The target is a MoaD/ThiS family protein from Anaerolineaceae.

Target sequence: MNKKPVINVRFFSHLKDKAGVDAISMEIAPNSTIADLKQQIIAAYPALDTHLTNILILINSQIAIDEDVIPDDCTVSFMTPIGGG

Starting antibody Fv, with VH and VL each numbered sequentially: VH: DVQLQESGPSLVKPSQTLSLTCSVTGDSINLLLWSWIRKFPGNRLEYMGYVVAFGYTEYNPSLKSRISITRDTSKNQYYLDLNSVTTEDTATYYCANTSAGYWGQGTLVTVSA VL: DIVLTQSPATLSVTPGNSVSLSCRASQSVYRALHWYQQKSHESPRLLIKYASTLHSGIPSRFSGSGSGTDFTLSINSVETEDFGMYFCQQDLRWPDTFGGGTKLEIK

Folding the sequences together gives this model.
Amino acid sequence: MNKKPVINVRFFSHLKDKAGVDAISMEIAPNSTIADLKQQIIAAYPALDTHLTNILILINSQIAIDEDVIPDDCTVSFMTPIGGG
Amino acid sequence: DVQLQESGPSLVKPSQTLSLTCSVTGDSINLLLWSWIRKFPGNRLEYMGYVVAFGYTEYNPSLKSRISITRDTSKNQYYLDLNSVTTEDTATYYCANTSAGYWGQGTLVTVSA
Amino acid sequence: DIVLTQSPATLSVTPGNSVSLSCRASQSVYRALHWYQQKSHESPRLLIKYASTLHSGIPSRFSGSGSGTDFTLSINSVETEDFGMYFCQQDLRWPDTFGGGTKLEIK
């Protein structure tokens, strides 16, 4: 059972344009947090640097914050700056 | 356990607004994503849209701005308004959080003169 | 929109036998493909998340496989309570979509 978790990442709103894709599949380290995922995403998609702060984030259907641990086989959605509609 | 219950009229006339309420018990709606889904005669399912924290919504483009989904956290309810209905909007309407596997029992709404 | 095509539309089976239901996506959804059962006059029941993960409380005779565009739901030794409609759903690319369903009925 040494397989790294694989998750889906969805980008909404202007983040799609900056990333150049609307969704990706990523391997992550076990027990990665949302903060860790942001760093991994920015390394792969540098145009997103500075654009992943103060935004609405979901793990599946639940609101998430930077300290939340990401489960295996889930979808993390990066949506819109807080206050967007 | 989380439970969802749809309520609203079962018959709506064409051109009127279809308005439904989903009452949620067993958890707060505050931090979760809440959707409306409908099943047409003939078993076709359509994901209509959802609402989440801060009132953020996403709507199926097929509904062409006829749809509004809102919530009231003080009542632990969320709502569907579908404007300018036609007979093609006749369906069973479900409130749901599909990722968590939570579904209401469904309510049949018939659009007829 | 991603189109999910389920086949066959109707599957007749004698209880005790095993079946497989197909769902094909018009473009890749990675593993973001989920399976539901719906019996007459009931709400949908989540069976499988992310192609192969059994939802809590679902019997182990249900299993799922696939990734990308081709997915299969398998039921080993079908029981009488298993008859009904089965739908696949993708939630990778908005709007989320459902397949047209497979009706599982007694032979």
């Amino acid at each position: 059972m040494n397989k790294k978790p694989v998750i889906n990442v969805r980008f909404f709103s202007h983040l799609k344009d900056k990333a150049g894709v609307d969704a990706i599949s990523m391997e992550i380290a076990p027990n990665s947090t949302i903060a860790d995922l942001k760093q991994q995403i920015i390394a792969a998609y540098p145009a997103l640097d500075t654009h992943l702060t103060n935004i609405l984030i979901l793990i599946n259907s639940q609101i998430a914050i930077d300290e939340d641990v990401i489960p295996d086989d889930c979808t993390v959605s990066f949506m819109t700056p807080i206050g967007g509609g | 356990d989380v439970q969802l219950q749809e309520s609203g009229p079962s018959l709506v006339k064409p051109s009127q607004t279809l308005s439904l309420t989903c009452s949620v018990t067993g958890d707060s709606i505050n931090l979760l994503l809440w959707s409306w889904i409908r099943k047409f005669p003939g078993n076709r399912l359509e994901y209509m849209g959802y609402v989440v924290a801060f009132g953020y919504t996403e709507y199926n483009p097929s509904l062409k701005s006829r749809i509004s989904i809102t919530r009231d956290t003080s009542k632990n309810q969320y709502y569907l308004d579908l404007n300018s209905v036609t007979t093609e909007d006749t369906a069973t309407y479900y409130c749901a959080n599909t990722s968590a596997g939570y579904w209401g029992q469904g309510t049949l709404v018939t659009v007829s003169a | 929109d991603i189109v999910l095509t389920q086949s066959p539309a109707t599957l007749s089976v004698t209880p005790g036998n095993s079946v497989s239901l197909s769902c094909r996506a018009s473009q890749s959804v990675y593993r973001a493909l989920h399976w539901y059962q719906q019996k007459s006059h009931e709400s949908p029941r989540l069976l499988i998340k992310y192609a192969s993960t059994l939802h809590s409380g679902i019997p182990s005779r249900f299993s799922g496989s696939g990734s990308g565009t081709d997915f299969t739901l398998s039921i080993n030794s079908v029981e009488t309570e298993d008859f009904g409609m089965y739908f696949c759903q993708q939630d990778l690319r908005w709007p989320d979509t459902f397949g047209g369903g497979t009706k599982l009925e007694i032979k």

Every structure and binding outcome described here comes from prediction, and none has been measured.

## Design 1: VL position 92

Mutating VL leucine 92 to phenylalanine makes the antibody far less likely to bind, by the model. In the starting design, which is the baseline, this CDR-L3 leucine rests against the target's Asn8 and Ala23 and forms a backbone hydrogen bond with Arg10. The mutant cannot be placed on the target with confidence, so its contacts are unknown. The larger ring may be hard to accommodate in this particular design, but that is only a guess. The mutation is set aside.

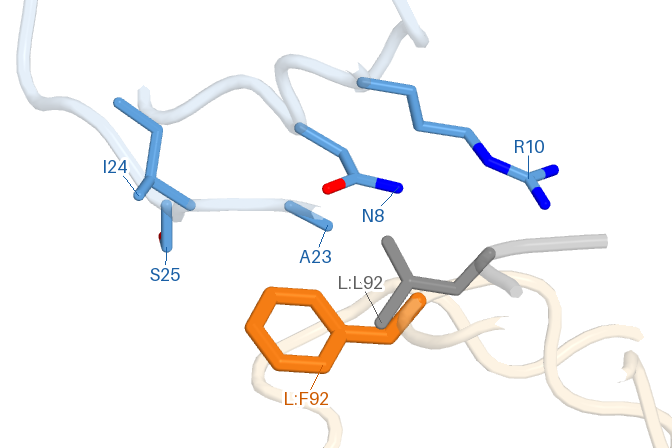
VL leucine 92 to phenylalanine, with the old side chain in gray, the new one in orange and the target's Asn8, Arg10, Ala23, Ile24 and Ser25 in blue. In every panel, a dashed line is a polar contact in that particular model; only those that persist from model to model count as bonds in the text.

## Design 2: VH position 52

Changing VH valine 52 to methionine is predicted to impair binding severely. The valine, in CDR-H2, makes a hydrophobic contact with the target's Ile63. Methionine is also hydrophobic, but longer and more flexible, and it gives no reliable model of the complex. The site may suit a compact side chain better. Valine stays.

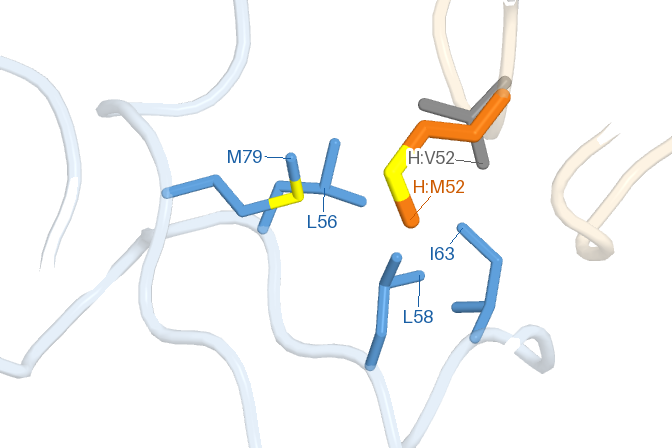
VH valine 52 to methionine, overlaid on the earlier design's pose near the target's Leu56, Leu58, Ile63 and Met79.

## Design 3: VH position 97

For VH asparagine 97 to leucine, the predicted effect is strongly negative. This CDR-H3 asparagine hydrogen bonds to the target's Ser61. Leucine is similar in size, but its side chain can neither donate nor accept a hydrogen bond. The mutant's binding mode is uncertain, though the loss of a polar partner for Ser61 is a plausible cause. The baseline is unchanged.

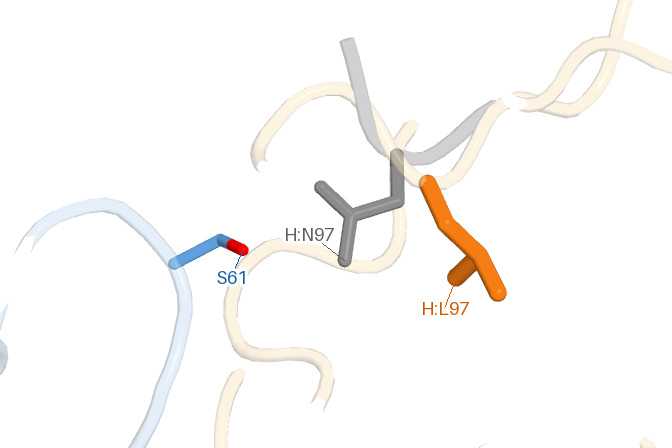
VH asparagine 97 to leucine, superimposed on the earlier design's pose beside the target's Ser61.

## Design 4: VL position 30

The mutation of VL tyrosine 30 to valine is predicted to be very harmful. From CDR-L1, the tyrosine lies against the target's Ile24 and Ser25. Valine offers much less reach and surface, and may be unable to cover that stretch of strand, although no dependable pose emerges to show it. Tyrosine is retained.

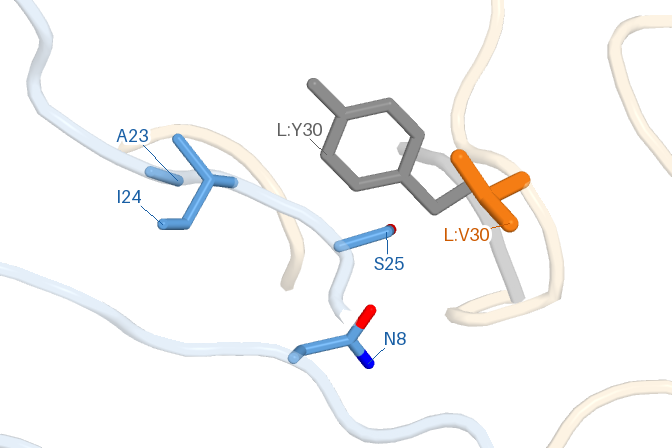
VL tyrosine 30 to valine, shown with the target's Asn8, Ala23, Ile24 and Ser25.

## Design 5: VH position 55

Replacing VH glycine 55 with aspartate is predicted to improve binding. Neither residue makes a lasting contact with the target from this CDR-H2 position, and nearby VH Val52 actually loses its contact with the target's Ile63. The contacts therefore do not explain the gain. Aspartate restricts the backbone more than glycine and adds a negative charge, so an indirect effect on the loop is possible. This design becomes the baseline.

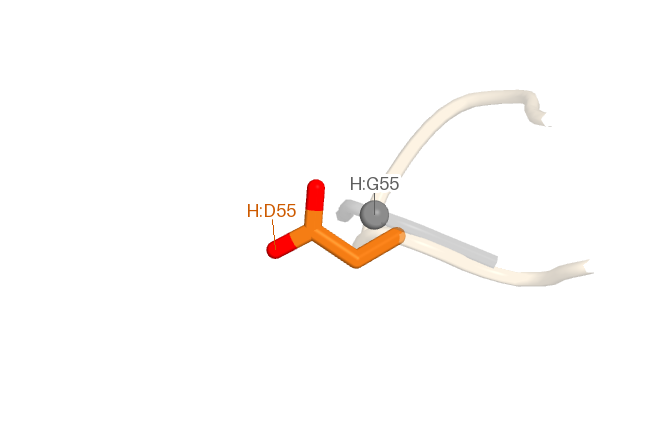
VH glycine 55 to aspartate, with no target residue near enough to be drawn.

## Design 6: VH position 99

With VH serine 99 mutated to aspartate, predicted binding is about the same. The serine, in CDR-H3, only grazes the target's Asn60 and Ser61. Aspartate sits more closely against them and hydrogen bonds to Ser61, but a salt bridge that the baseline makes between VL Asp96 and the target's Arg10 disappears. The local gain may be offset by the loss elsewhere, which is a reason to inspect the whole interface after any mutation. Serine stays.

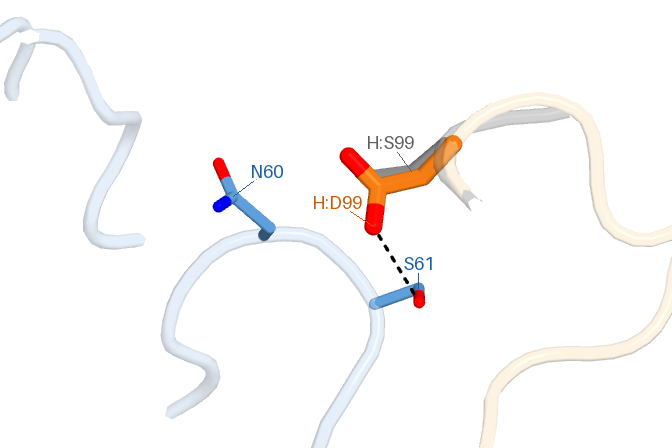
VH serine 99 to aspartate, beside the target's Asn60 and Ser61.

## Design 7: VH position 31

Mutating VH leucine 31 to tyrosine has a neutral predicted effect. This CDR-H1 leucine packs against the target's Ile63, and their backbones share a hydrogen bond. Tyrosine preserves all of this. A main-chain hydrogen bond needs no particular side chain, and the ring seems to serve Ile63 about as well as leucine does. The mutation is not carried forward.

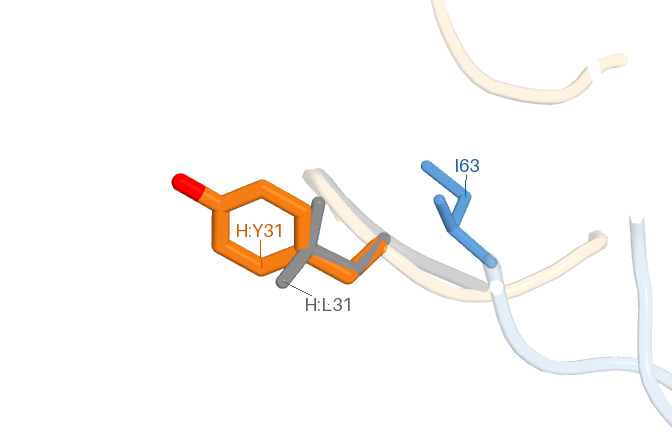
VH leucine 31 to tyrosine, next to the target's Ile63.

## Design 8: VH position 99

Changing VH serine 99 to alanine is predicted to be harmless, though not helpful. Like serine, alanine makes only glancing contact with the target's Asn60 and Ser61. Because the mutation simply removes a hydroxyl group, the result suggests that the hydroxyl contributes little here. The baseline keeps serine.

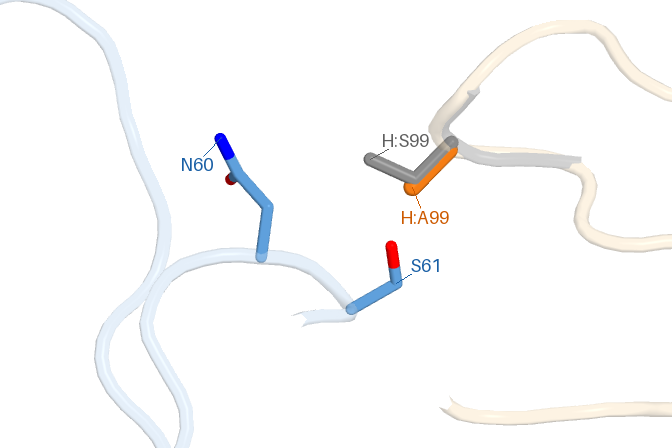
VH serine 99 to alanine, near the target's Asn60 and Ser61.

## Design 9: VL position 92

VL leucine 92 to phenylalanine, now made alongside VH Asp55, has a positive predicted effect. The ring keeps leucine's contacts with the target's Asn8 and Ala23 and extends to Ile24, while the backbone hydrogen bond to Arg10 is lost. Elsewhere, VH Ser99 gains a hydrogen bond to Ser61 and VL Trp94 gains contact with Phe12, whereas VL Tyr30 lets go of Ile24 and VH Phe54 of Ile82.

Broader packing across the target's strands may account for the benefit, but it cannot be the whole explanation, since the same mutation is predicted to be very harmful in Design 1. The two antibodies differ only at VH position 55, in the other chain. Perhaps Asp55 favors a pose that has room for the ring, although the contacts do not establish this. The design becomes the baseline, carrying VH Asp55 and VL Phe92.

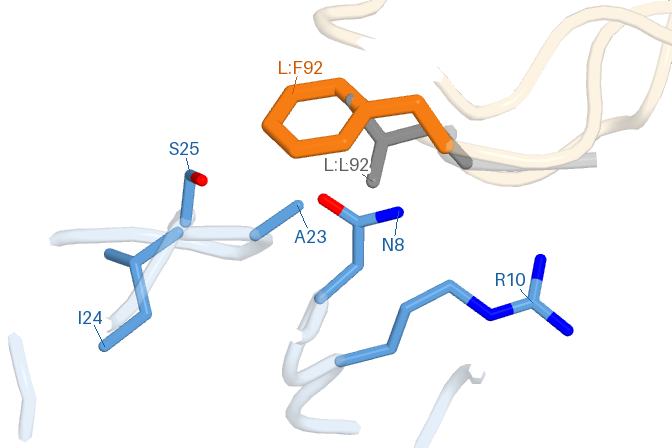
VL leucine 92 to phenylalanine, shown with the target's Asn8, Arg10, Ala23, Ile24 and Ser25.

## Design 10: VH position 50

Mutating VH tyrosine 50 to phenylalanine makes the antibody more likely to bind, by the model. This CDR-H2 tyrosine contacts the target's Met79 but forms no hydrogen bond to the target. Phenylalanine keeps the Met79 contact and also meets Phe12. Burying a hydroxyl without a partner is costly, so removing it probably lets the ring settle better against these nonpolar side chains. VH Phe50 joins the baseline.

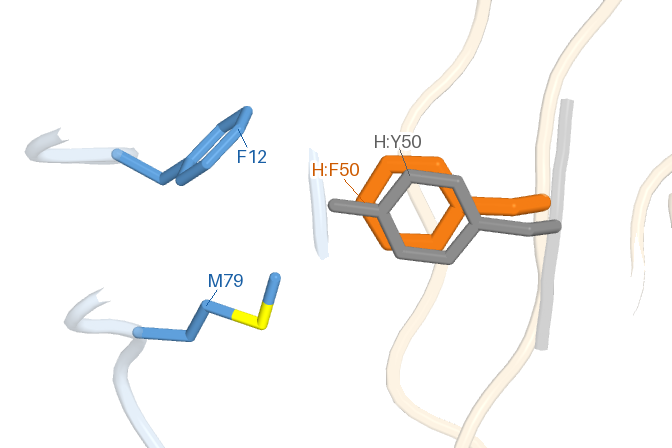
VH tyrosine 50 to phenylalanine, beside the target's Phe12 and Met79.

## Design 11: VL position 91

VL aspartate 91 to threonine leaves predicted binding essentially unchanged. The aspartate, in CDR-L3, engages the target's Arg10 through a backbone hydrogen bond, with no salt bridge. Threonine loses that bond and only brushes Arg10 and Thr75. Neither the bond nor the negative charge appears essential. Aspartate is kept.

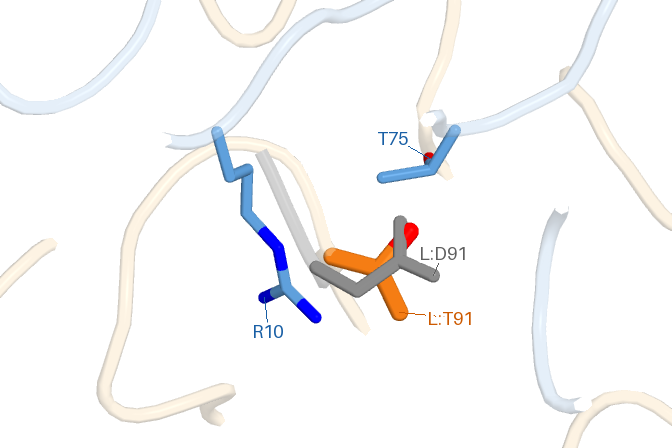
VL aspartate 91 to threonine, near the target's Arg10 and Thr75.

## Design 12: VL position 50

The predicted effect of VL tyrosine 50 to methionine is negligible. This CDR-L2 tyrosine hydrogen bonds to the target's Asn60 and Thr75, including the Thr75 backbone, and lies against Asp73 and Cys74. Methionine retains only the Asp73 contact, and VH Ser99 also loses its hydrogen bond to Ser61. The contacts do not explain why this costs so little. One possibility is that these polar groups are nearly as well satisfied by water. The baseline keeps tyrosine.

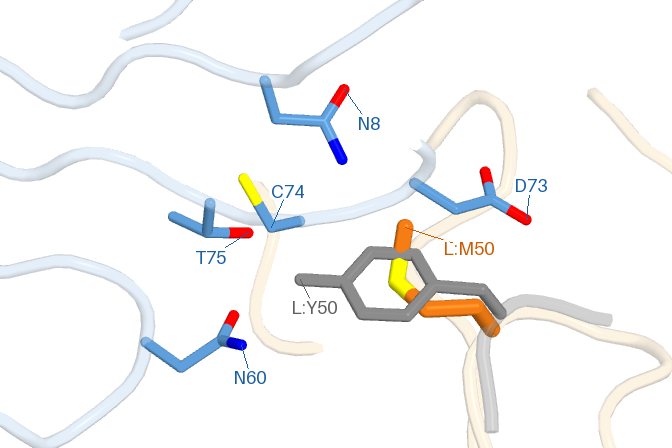
VL tyrosine 50 to methionine, with the target's Asn8, Asn60, Asp73, Cys74 and Thr75.

## Design 13: VH position 56

With VH tyrosine 56 mutated to alanine, the antibody is about as likely to bind, by the model. The CDR-H2 tyrosine covers the target's Leu56, Met79, Thr80 and Gly84, whereas alanine just skims Leu56, Met79, Thr80 and Ile82. Meanwhile VH Val52 picks up contacts with Ile63 and Met79, and VH Leu33 loses Leu58. This repacking may compensate for the missing ring, so even a residue with extensive contacts can be replaceable. The mutation is not adopted.

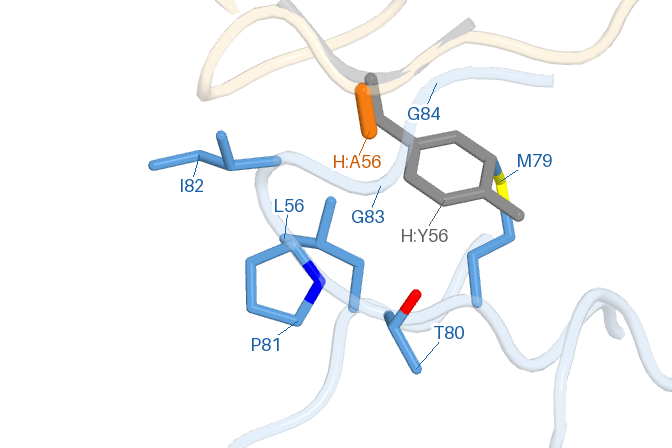
VH tyrosine 56 to alanine, with the target's Leu56, Met79 and the stretch from Thr80 to Gly84.

## Design 14: VH position 31

Shortening VH leucine 31 to valine is predicted neither to improve nor to impair binding. Valine maintains the backbone hydrogen bond and the packing with the target's Ile63, as tyrosine does in Design 7. Backbone position seems to matter more here than side-chain size. Leucine remains.

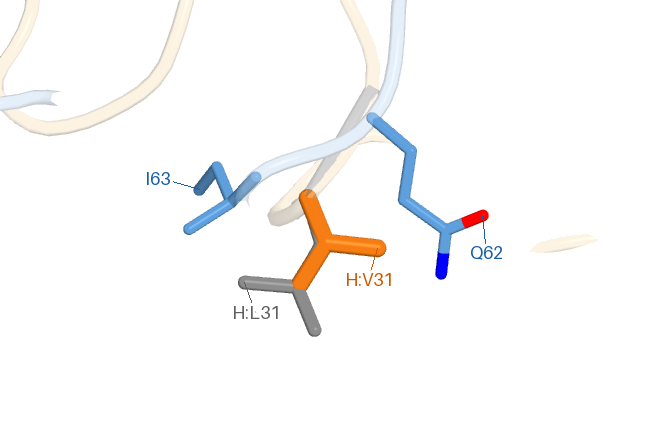
VH leucine 31 to valine, beside the target's Gln62 and Ile63.

## Design 15: VL position 91

Mutating VL aspartate 91 to isoleucine is predicted to be harmless, with no clear benefit. The backbone hydrogen bond to the target's Arg10 persists and another forms with Asn8, while VL Arg31 stops packing against Asp73. Acidic, polar and hydrophobic residues all fare alike at position 91, which suggests that its side chain contributes little. The baseline is unchanged.

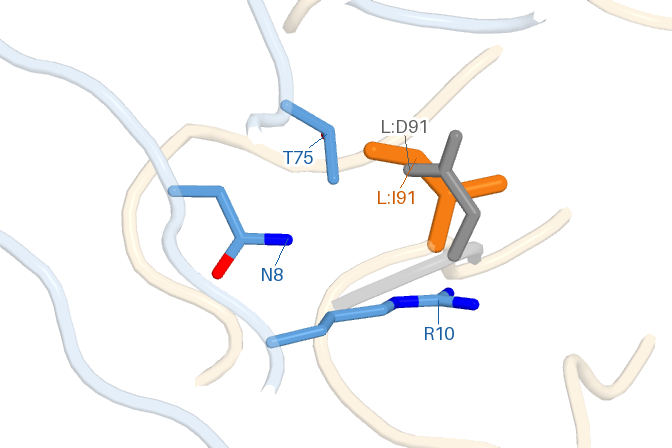
VL aspartate 91 to isoleucine, near the target's Asn8, Arg10 and Thr75.

## Design 16: VH position 33

For VH leucine 33 to phenylalanine, the predicted effect is negative. This CDR-H1 leucine packs against the target's Leu58 and Ser61 and makes a main-chain hydrogen bond with Ser61. Phenylalanine has the same contacts, so they do not account for the decline. A rigid, bulkier ring may simply fit the space less comfortably. Leucine is retained.

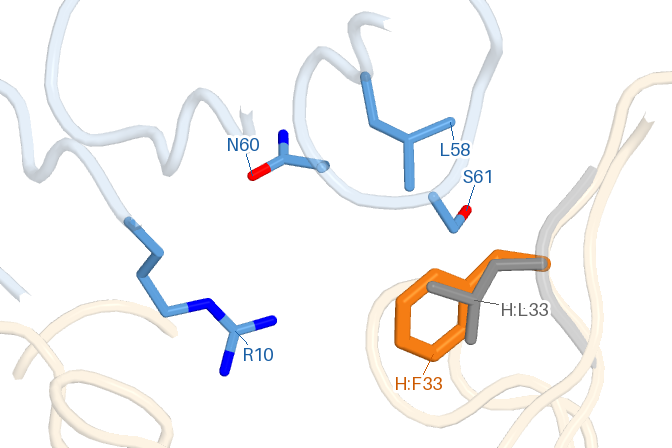
VH leucine 33 to phenylalanine, with the target's Arg10, Leu58, Asn60 and Ser61.

## Design 17: VH position 99

Changing VH serine 99 to tyrosine makes little difference to predicted binding. In the current baseline, serine hydrogen bonds to the target's Ser61. Tyrosine gives up that bond, rests against Asn60 and Ser61, and reaches far enough to hydrogen bond with Arg10. Together with the aspartate and alanine results, this suggests a permissive position where new contacts bring little net gain. Serine stays.

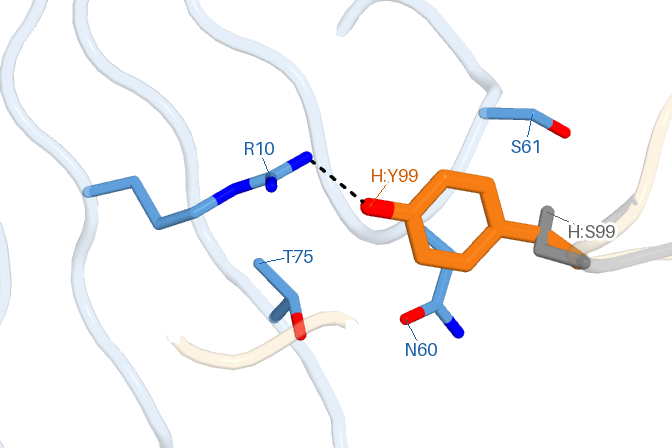
VH serine 99 to tyrosine, shown with the target's Arg10, Asn60, Ser61 and Thr75.

## Design 18: VH position 57

VH threonine 57 to asparagine has no appreciable predicted effect. The backbone of this CDR-H2 threonine hydrogen bonds to that of Gly85, the target's last residue. Asparagine loses the bond and makes only light contact with Gly83 and Gly84. A glycine-rich tail is likely to be mobile, so holding it may be worth little. The mutation is not carried forward.

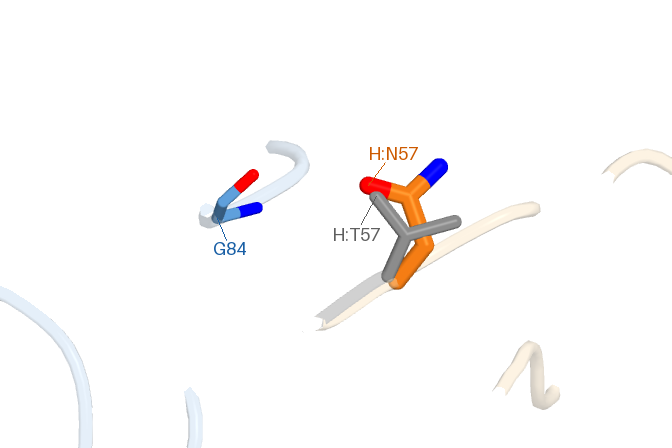
VH threonine 57 to asparagine, near the target's Gly84.

## The final design and the target's preferences

The best overall is Design 10, which combines VH glycine 55 to aspartate, VL leucine 92 to phenylalanine and VH tyrosine 50 to phenylalanine. By the model, it is far more likely to bind than the starting antibody, and its interface is predicted with confidence.

Final sequence: VH: DVQLQESGPSLVKPSQTLSLTCSVTGDSINLLLWSWIRKFPGNRLEYMGFVVAFDYTEYNPSLKSRISITRDTSKNQYYLDLNSVTTEDTATYYCANTSAGYWGQGTLVTVSA VL: DIVLTQSPATLSVTPGNSVSLSCRASQSVYRALHWYQQKSHESPRLLIKYASTLHSGIPSRFSGSGSGTDFTLSINSVETEDFGMYFCQQDFRWPDTFGGGTKLEIK

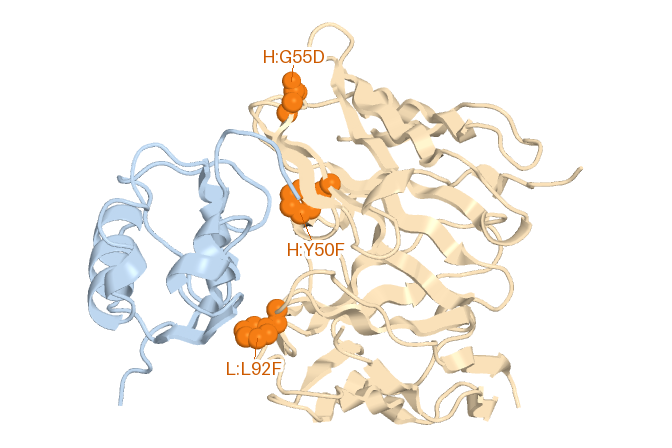
The final complex, with the target in pale blue, the antibody in pale orange and the side chains that differ from the start as orange spheres.

The predictions favor well-fitted nonpolar side chains against the target's Phe12, Leu58 and Met79. These include phenylalanine rather than tyrosine at VH 50, a compact valine at VH 52 and leucine at VH 33. At the target's Ser61 to Ile63 loop, the favored design pairs backbones through VH 31 and 33 and gives Ser61 a polar partner in VH Asn97. Along the strands bearing the target's Asn8 and Ala23 to Ser25, the predictions favor tyrosine at VL 30 and phenylalanine at VL 92, the latter only with VH Asp55 present. The final model also has salt bridges from VL Arg31, Arg93 and Asp96 to the target's Asp73, Asp22 and Arg10, respectively, although no mutation tests them directly.

The substitutions tried at VH 31, 56, 57 and 99 and at VL 50 and 91 are individually tolerated, with no predicted gain. The predictions argue against an aromatic ring at VH 33, methionine at VH 52, leucine at VH 97 and valine at VL 30. The last three are tested only in the starting antibody, and VL 92 shows that a predicted effect can reverse after a single mutation elsewhere.